# Reshaping a nanobody against an archaeal DUF371 protein

The surface this nanobody covered was made mostly of loops, with exposed hydrophobic side chains set among charged ones. It belonged to a DUF371 domain-containing protein from an Archaeoglobi archaeon. All structures and outcomes here came from computational prediction, not from measurement.

Target sequence: MIRIRARGHENIRATHRTTLEITKDEACTPRGDCIVAVSSDRSARDLNDELREPQWLRVVLRVPSGKKEIIEGFYPGHELTDERSIVLRKSDFICGRTLMIRCSKSAGDLSRDFVKELQKGAEVEIEIISLS

Starting nanobody: QVQLVESGGGLVQAGGSLRLSCAASGRTSDIFTNGWFRQAPGKEREFVAAIRVSTGTTYYADSVKGRFTISRDNAKNTVYLQMNSLKPEDTAVYYCAALVRISRDRPNEYSMYWGQGTQVTVSS

Here is the predicted structure of the unmutated complex.
Amino acid sequence: MIRIRARGHENIRATHRTTLEITKDEACTPRGDCIVAVSSDRSARDLNDELREPQWLRVVLRVPSGKKEIIEGFYPGHELTDERSIVLRKSDFICGRTLMIRCSKSAGDLSRDFVKELQKGAEVEIEIISLS
Amino acid sequence: QVQLVESGGGLVQAGGSLRLSCAASGRTSDIFTNGWFRQAPGKEREFVAAIRVSTGTTYYADSVKGRFTISRDNAKNTVYLQMNSLKPEDTAVYYCAALVRISRDRPNEYSMYWGQGTQVTVSS
């Protein structure tokens, strides 16, 4: 199990229909409509030593209120190279920031109540769990 | 573009063997990883096995380790799945998959291509 700590931000829109992004950047603009967490303590590159085999993953986002979101998708076993971001995609597009493809949810699928918590700058705990 | 065509599916008794084949055509030199997934009725598509084309490194789901073997004939652009000691739980549609480089100008970017699937049915 991988744990990542991040935060919400007032400019999070979380409206992108096919992607979801977690970034080390400390802020975002409304234009970054796939971003759901900032100030992440890890990027895609930081996960390479903990992810080696193609496998299904579950990503759980938690905020202090007790609200959570669950996203499942497939990690194809490619090299994770991005130094800033982690991206979850509904599509099959893979690049160095892509943790998972064929994801069950994008940023736009998060409940609006959860997004309101993110917009208040809430701490976000992110767990990545192997489903095999 | 890449096209993937599976063959070798069928009905087999428990304990038996089948060999699946998947022939690739099109931009086959851009295939990075070739592999197999399966989907049983009412279940999500699950990973079975993959082979990294450049290194020959293989990967297997825990449920098939020791029973299934993936291999690839690089000259024929064909990936194989040898399935031994088959169980009723292995019954599924088996899909060939390939990770394919999108363009030479953007290394490390890939898209996944899928075959249409071949049915494997294991009777008790």

Numbering runs sequentially along each chain, not by an antibody scheme. The binder's CDR3 loop lay along target residues Asp92 to Cys95, while its CDR2 and framework reached target Pro54, Phe74 and Gly77. Each candidate carried swaps in the binder and was compared with the parent sequence, the best design up to that point.

## p.Ile102Arg, p.Glu109Ala and p.Tyr110Leu

Together, these swaps made predicted binding much weaker. Binder Ile102 and Glu109 had rested against target Phe93, and binder Tyr110 against target Ile94. The candidate could not be placed reliably, so its new contacts were unknown.

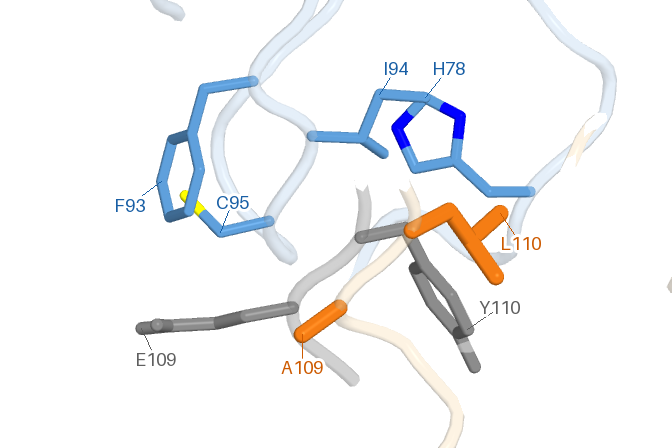
Binder swaps p.Tyr110Leu and p.Glu109Ala, old side chains gray and new ones orange, with target His78, Phe93, Ile94 and Cys95 in blue. Only one of the repeated predictions is pictured each time, with dashes for its possible hydrogen bonds; the discussion ignores those that don't recur across predictions.

## p.Tyr59Asn, p.Asn108Phe and p.Tyr110Asn

The calculation strongly disfavored this combination. The binder's tyrosines had covered target Glu53, Pro54 and Ile94. Small, polar asparagines may have left those surfaces bare, though no trustworthy structure emerged to show it.

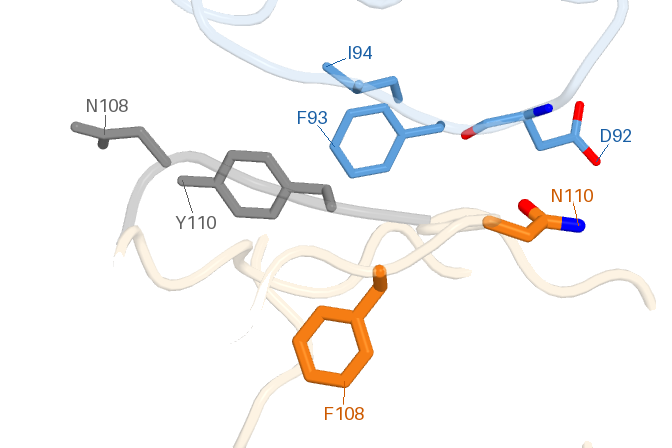
Swaps p.Asn108Phe and p.Tyr110Asn, overlaid on the parent's pose near target Asp92, Phe93 and Ile94.

## p.Tyr110His

Alone, this swap brought a large predicted loss. Binder Tyr110 had leaned on target Ile94 and shared a backbone hydrogen bond with it; the histidine's placement was uncertain. Histidine offers the same backbone groups, so its smaller, more polar ring was the likely problem.

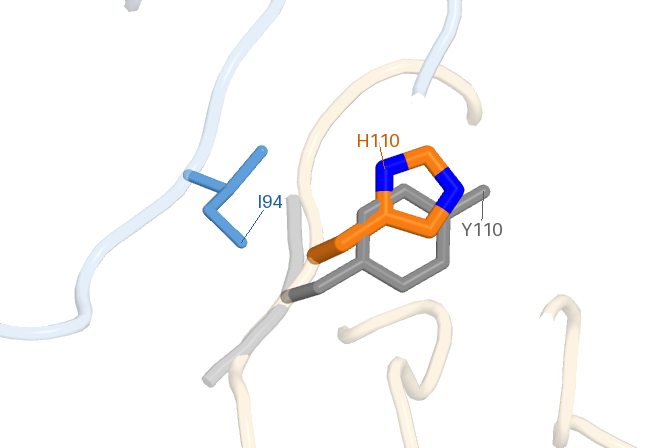
Swap p.Tyr110His beside target Ile94.

## p.Tyr59Ile, p.Ile102Leu and p.Met112Asn

This candidate was predicted to be highly deleterious and gave no dependable pose. Binder Met112 had touched target Asp92 and Ile101. Asparagine would offer less nonpolar surface there, but the other swaps also altered contact residues and could have shared the blame.

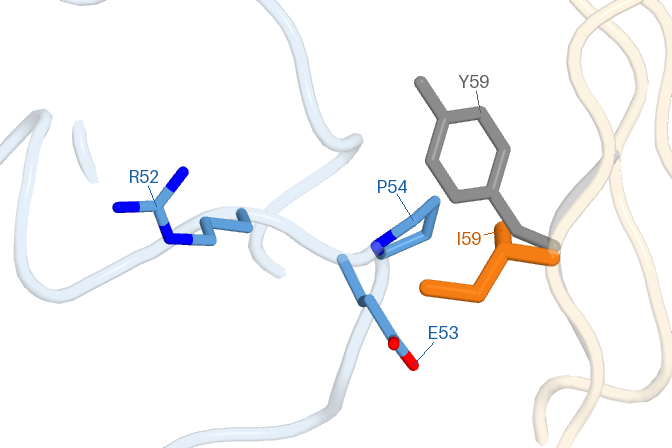
Swap p.Tyr59Ile, superimposed on the parent's pose by target Arg52, Glu53 and Pro54.

## p.Tyr59Asn, p.Ile102Leu and p.Tyr110Asn

Predicted binding was weaker with these swaps. They removed the rings that had met target Pro54 and Ile94 and reshaped the side chain on target Phe93. Poorer packing was plausible, although the new arrangement remained unresolved.

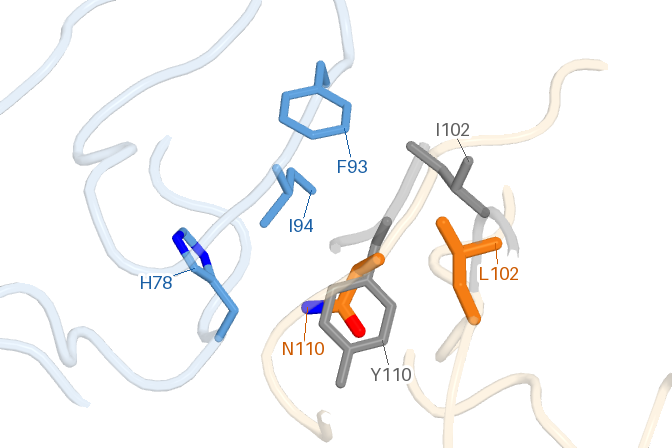
Swaps p.Tyr110Asn and p.Ile102Leu with target His78, Phe93 and Ile94.

## p.Arg52Ser, p.Tyr110Thr and p.Ser111Asn

This trio was predicted to destabilize the complex. Binder Arg52 had hydrogen-bonded to the backbone of target Gly77, while binder Ser111 had only grazed target Asp92. With the binder's Tyr110 ring also gone and no firm pose, the causes could not be separated.

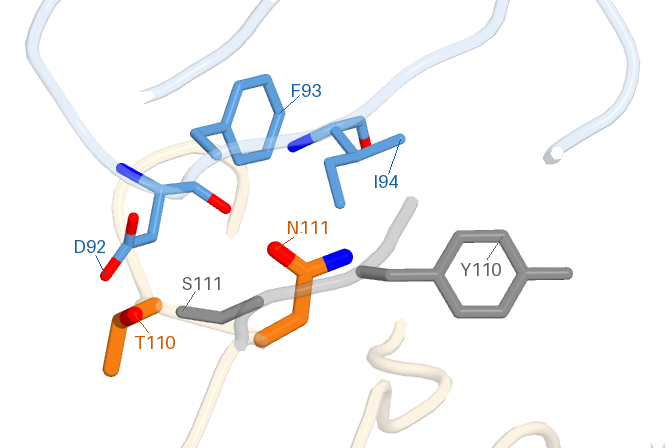
Swaps p.Tyr110Thr and p.Ser111Asn, laid over the parent's pose near target Asp92, Phe93 and Ile94.

## p.Phe32His, p.Asn108Asp and p.Tyr110Phe

These swaps were predicted to be roughly neutral and were not kept. Binder Phe110 preserved the packing and backbone bond with target Ile94 and also met target His78, suggesting that the tyrosine hydroxyl was dispensable. Binder Asp108 hydrogen-bonded to target Thr81, while binder position 32 made no consistent contact before or after.

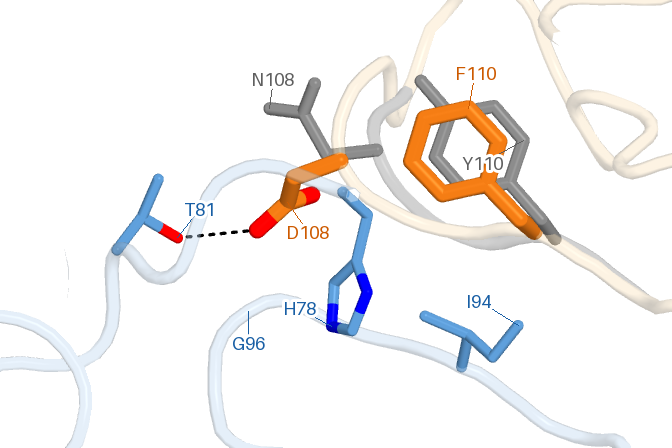
Swaps p.Tyr110Phe and p.Asn108Asp among target His78, Thr81, Ile94 and Gly96.

## p.Arg52Ser

By itself, this swap was disfavored by the calculation. Serine was probably too short to replace the arginine's hydrogen bond to target Gly77, though the candidate's geometry was uncertain.

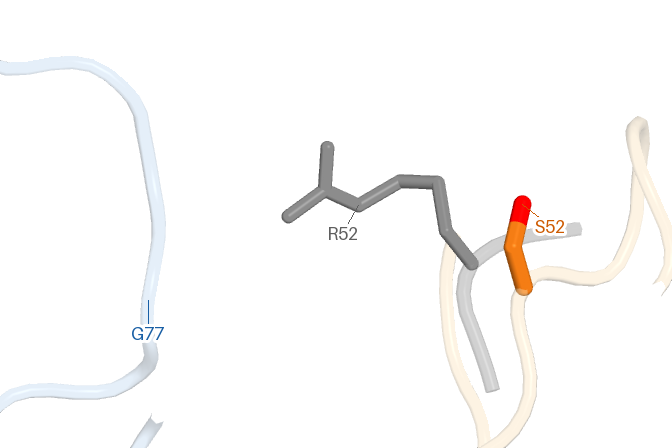
Swap p.Arg52Ser next to target Gly77.

## p.Arg52Leu, p.Ile102Thr and p.Glu109Ser

A large predicted loss followed, with no credible pose. Leucine's side chain could not hydrogen-bond to target Gly77, and the shorter threonine and serine presumably covered less of target Phe93.

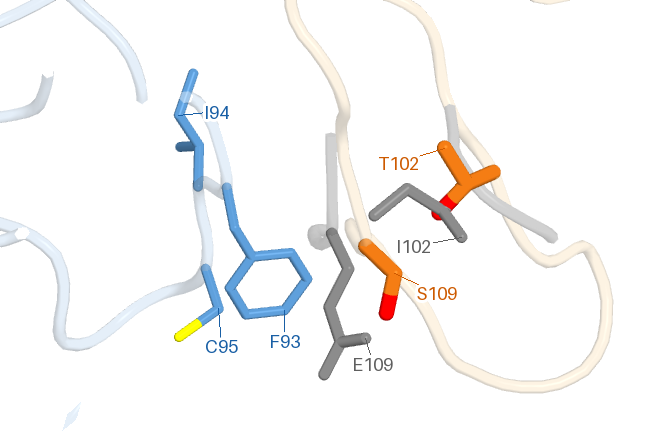
Swaps p.Glu109Ser and p.Ile102Thr, overlaid on the parent's pose by target Phe93, Ile94 and Cys95.

## p.Tyr110Ile, p.Ser111Tyr and p.Met112Thr

Predicted binding fell sharply for this candidate. The original binder segment had run past target Asp92, Ile94 and Ile101. Isoleucine and threonine branch close to the backbone and may have fitted poorly, but their contacts could not be established.

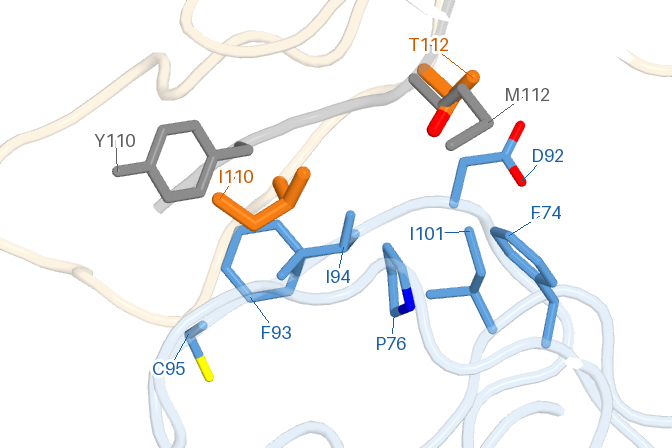
Swaps p.Tyr110Ile and p.Met112Thr, set on the parent's pose amid target residues including Asp92, Ile94 and Ile101.

## p.Glu109Val, p.Tyr110Leu and p.Met112Leu

These swaps were predicted to be deleterious, leaving the binder's position in doubt. The old side chains had covered target Asp92 through Cys95. Every replacement was hydrophobic, which suggested that shape and reach mattered as well as greasiness.

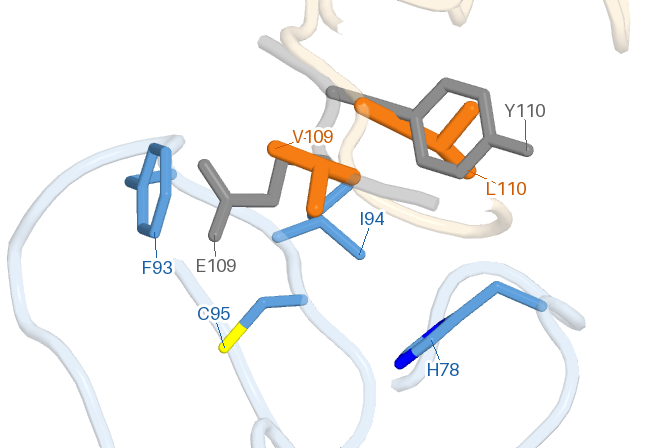
Swaps p.Tyr110Leu and p.Glu109Val beside target His78, Phe93, Ile94 and Cys95.

## p.Leu99Glu, p.Asn108Pro and p.Tyr110Phe

This set was predicted to destabilize the complex severely. Binder Leu99 had nestled against target Pro76 and Ile94, unpromising neighbors for a charge. Proline might also have distorted the binder's loop; without a reliable structure, both explanations stayed open.

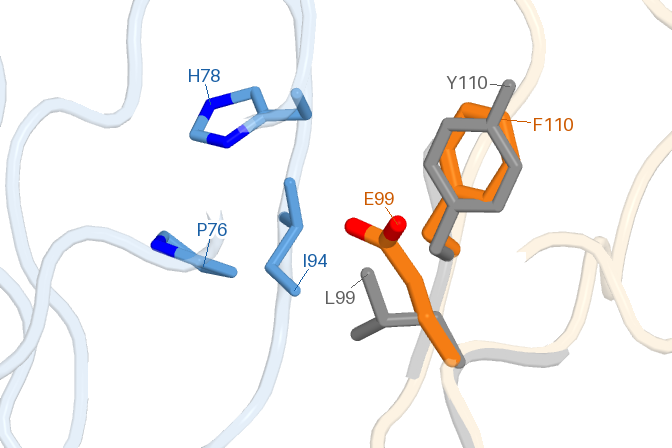
Swaps p.Tyr110Phe and p.Leu99Glu, superimposed on the parent's pose near target Pro76, His78 and Ile94.

## p.Leu99Asp

This single swap was heavily disfavored by the calculation, so the starting nanobody remained the parent sequence. No convincing pose emerged. Burying a carboxylate against nonpolar target Pro76 and Ile94 would probably strip away its water without supplying a polar partner.

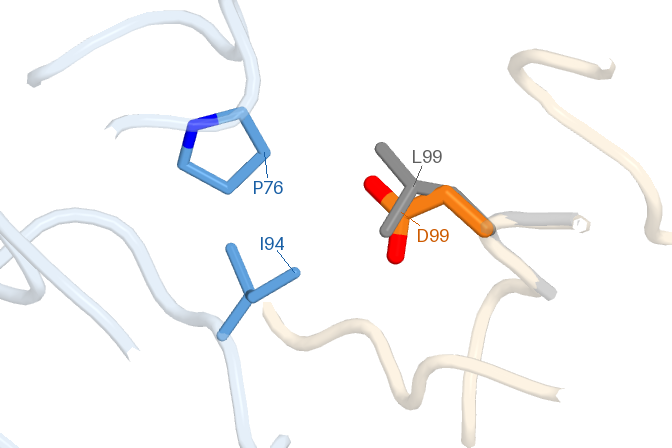
Swap p.Leu99Asp, laid over the parent's pose beside target Pro76 and Ile94.

## p.Leu99Met

Predicted binding became much stronger, and this candidate became the parent sequence. Binder Met99 kept leucine's contacts with target Pro76 and Ile94 and added target His78. Binder Met112 also gained packing against target Ile94 and a backbone-to-backbone hydrogen bond with target Asp92. The longer, more flexible side chain apparently let CDR3 settle more snugly.

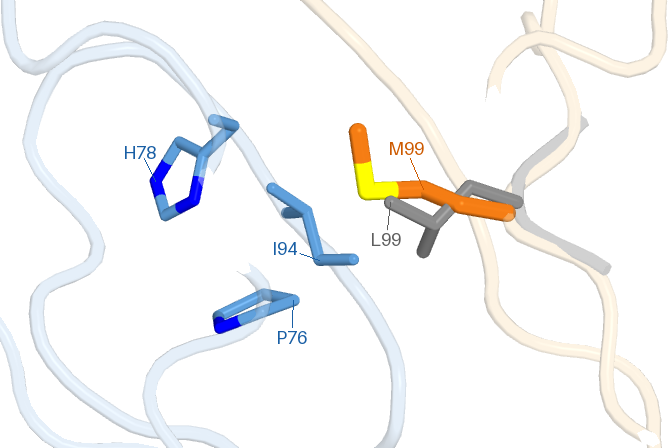
Swap p.Leu99Met with target Pro76, His78 and Ile94.

## p.Tyr59Ile, p.Asn108His and p.Tyr110Phe

Against the new parent sequence, these swaps gave a predicted loss. Binder Ile59 touched target Glu53 but, unlike tyrosine, missed target Pro54. Binder Phe47 lost target Phe74, and binder Met99 lost target Pro76. Binder Phe110 retained its contacts and His108 stayed peripheral, so the missing ring at position 59 was a reasonable suspect.

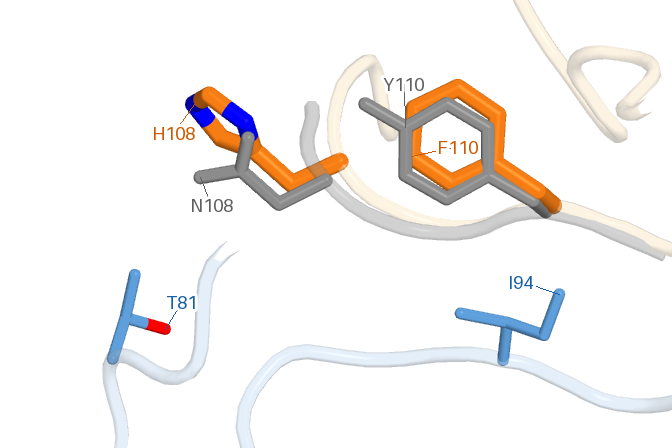
Swaps p.Tyr110Phe and p.Asn108His near target Thr81 and Ile94.

## p.Thr33Ser, p.Tyr110Phe and p.Ser111Met

This combination was predicted to be beneficial and was carried forward. Where serine had only brushed target Asp92, binder Met111 lay against both Asp92 and Phe93. Binder Phe110 held on to target Ile94, binder position 33 still had no regular contact, and binder Met99 slipped off target Pro76. The added packing may have driven the gain, but p.Ser111Met was never tested alone.

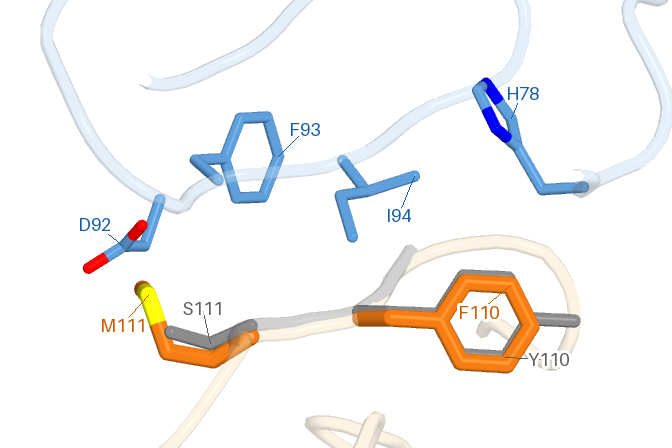
Swaps p.Tyr110Phe and p.Ser111Met among target His78, Asp92, Phe93 and Ile94.

## p.Asp105Ser, p.Asn108Gly and p.Phe110Tyr

The calculation favored these swaps, and all entered the parent sequence. Binder Asn108 had by then formed a hydrogen bond to target Thr81; glycine gave that up and merely skimmed target Ile94 to Gly96. The restored binder Tyr110 engaged target Ile94 as phenylalanine had, and binder position 105 made no persistent contact either way. These contacts did not explain the gain.

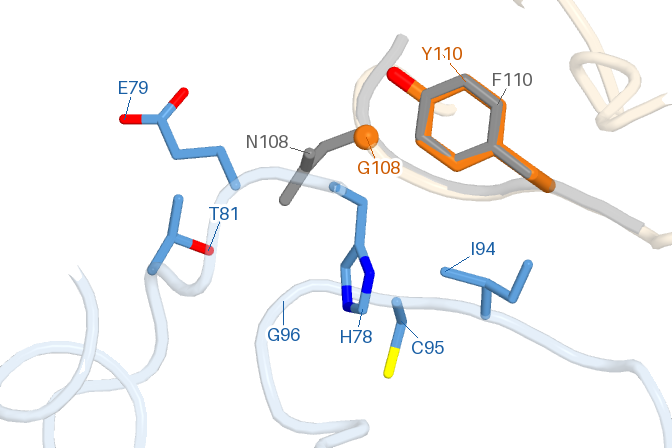
Swaps p.Phe110Tyr and p.Asn108Gly with target residues including Thr81, Ile94, Cys95 and Gly96.

## p.Tyr59Phe, p.Arg106Lys and p.Tyr110Leu

This candidate suffered a large predicted loss and was dropped. Binder Phe59 and Leu110 kept their predecessors' contacts, while binder Lys106 lost arginine's faint touch on target Phe93. Binder Met99 traded target His78 for Pro76, and binder Met112 gained target Phe74. Such modest shifts did not readily account for the size of the loss.

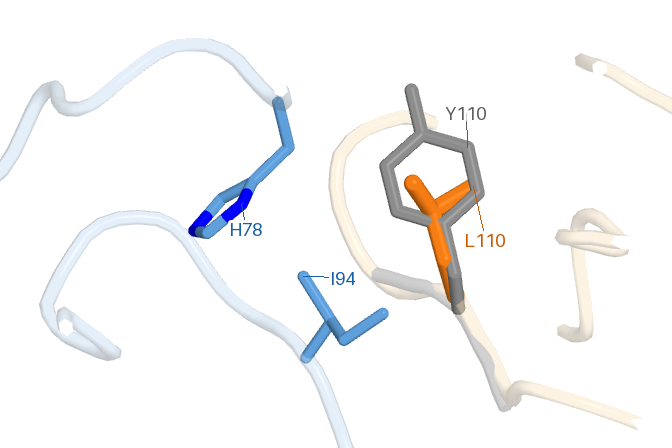
Swap p.Tyr110Leu beside target His78 and Ile94.

## What this target wants from a binder

The best design carried p.Thr33Ser, p.Leu99Met, p.Asp105Ser, p.Asn108Gly and p.Ser111Met. Its interface was modelled with confidence, and its predicted binding was far stronger than at the start.

Final nanobody: QVQLVESGGGLVQAGGSLRLSCAASGRTSDIFSNGWFRQAPGKEREFVAAIRVSTGTTYYADSVKGRFTISRDNAKNTVYLQMNSLKPEDTAVYYCAAMVRISRSRPGEYMMYWGQGTQVTVSS

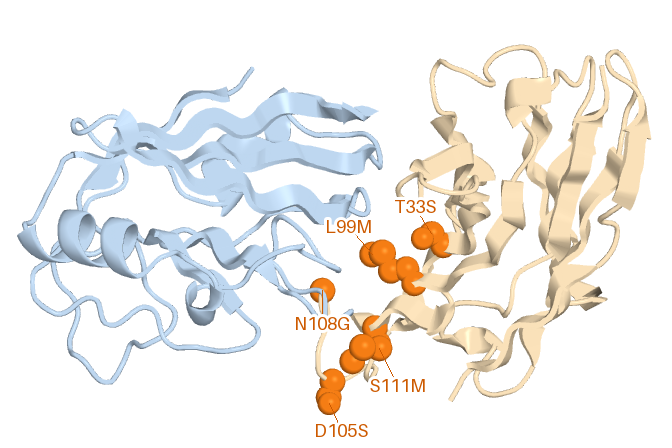
The whole final complex, target pale blue and binder pale orange, with side chains that differ from the start as orange spheres.

The predictions favored a CDR3 that paired its backbone with target Asp92 and Ile94 and covered the nearby nonpolar surface. At binder position 99 they preferred methionine, the only gain traced to a single swap. At binder position 110 they accepted tyrosine or phenylalanine. Binder Met111 and Gly108 belonged to favored combinations, and binder Ile102, Glu109 and Met112 supplied further packing.

Outside CDR3, the favored binder kept Arg52 for its hydrogen bond to target Gly77, and Tyr59 against target Glu53 and Pro54. Its framework aromatics Phe37, Phe47 and Trp114 also made contact but were never varied.

The clearest things to avoid in the binder, according to the predictions, were aspartate at 99, histidine at 110 and serine at 52. Aliphatic or small polar residues at 110, and replacements at 59, 102, 109 or 112, also always accompanied predicted losses, though they were tested only in combination.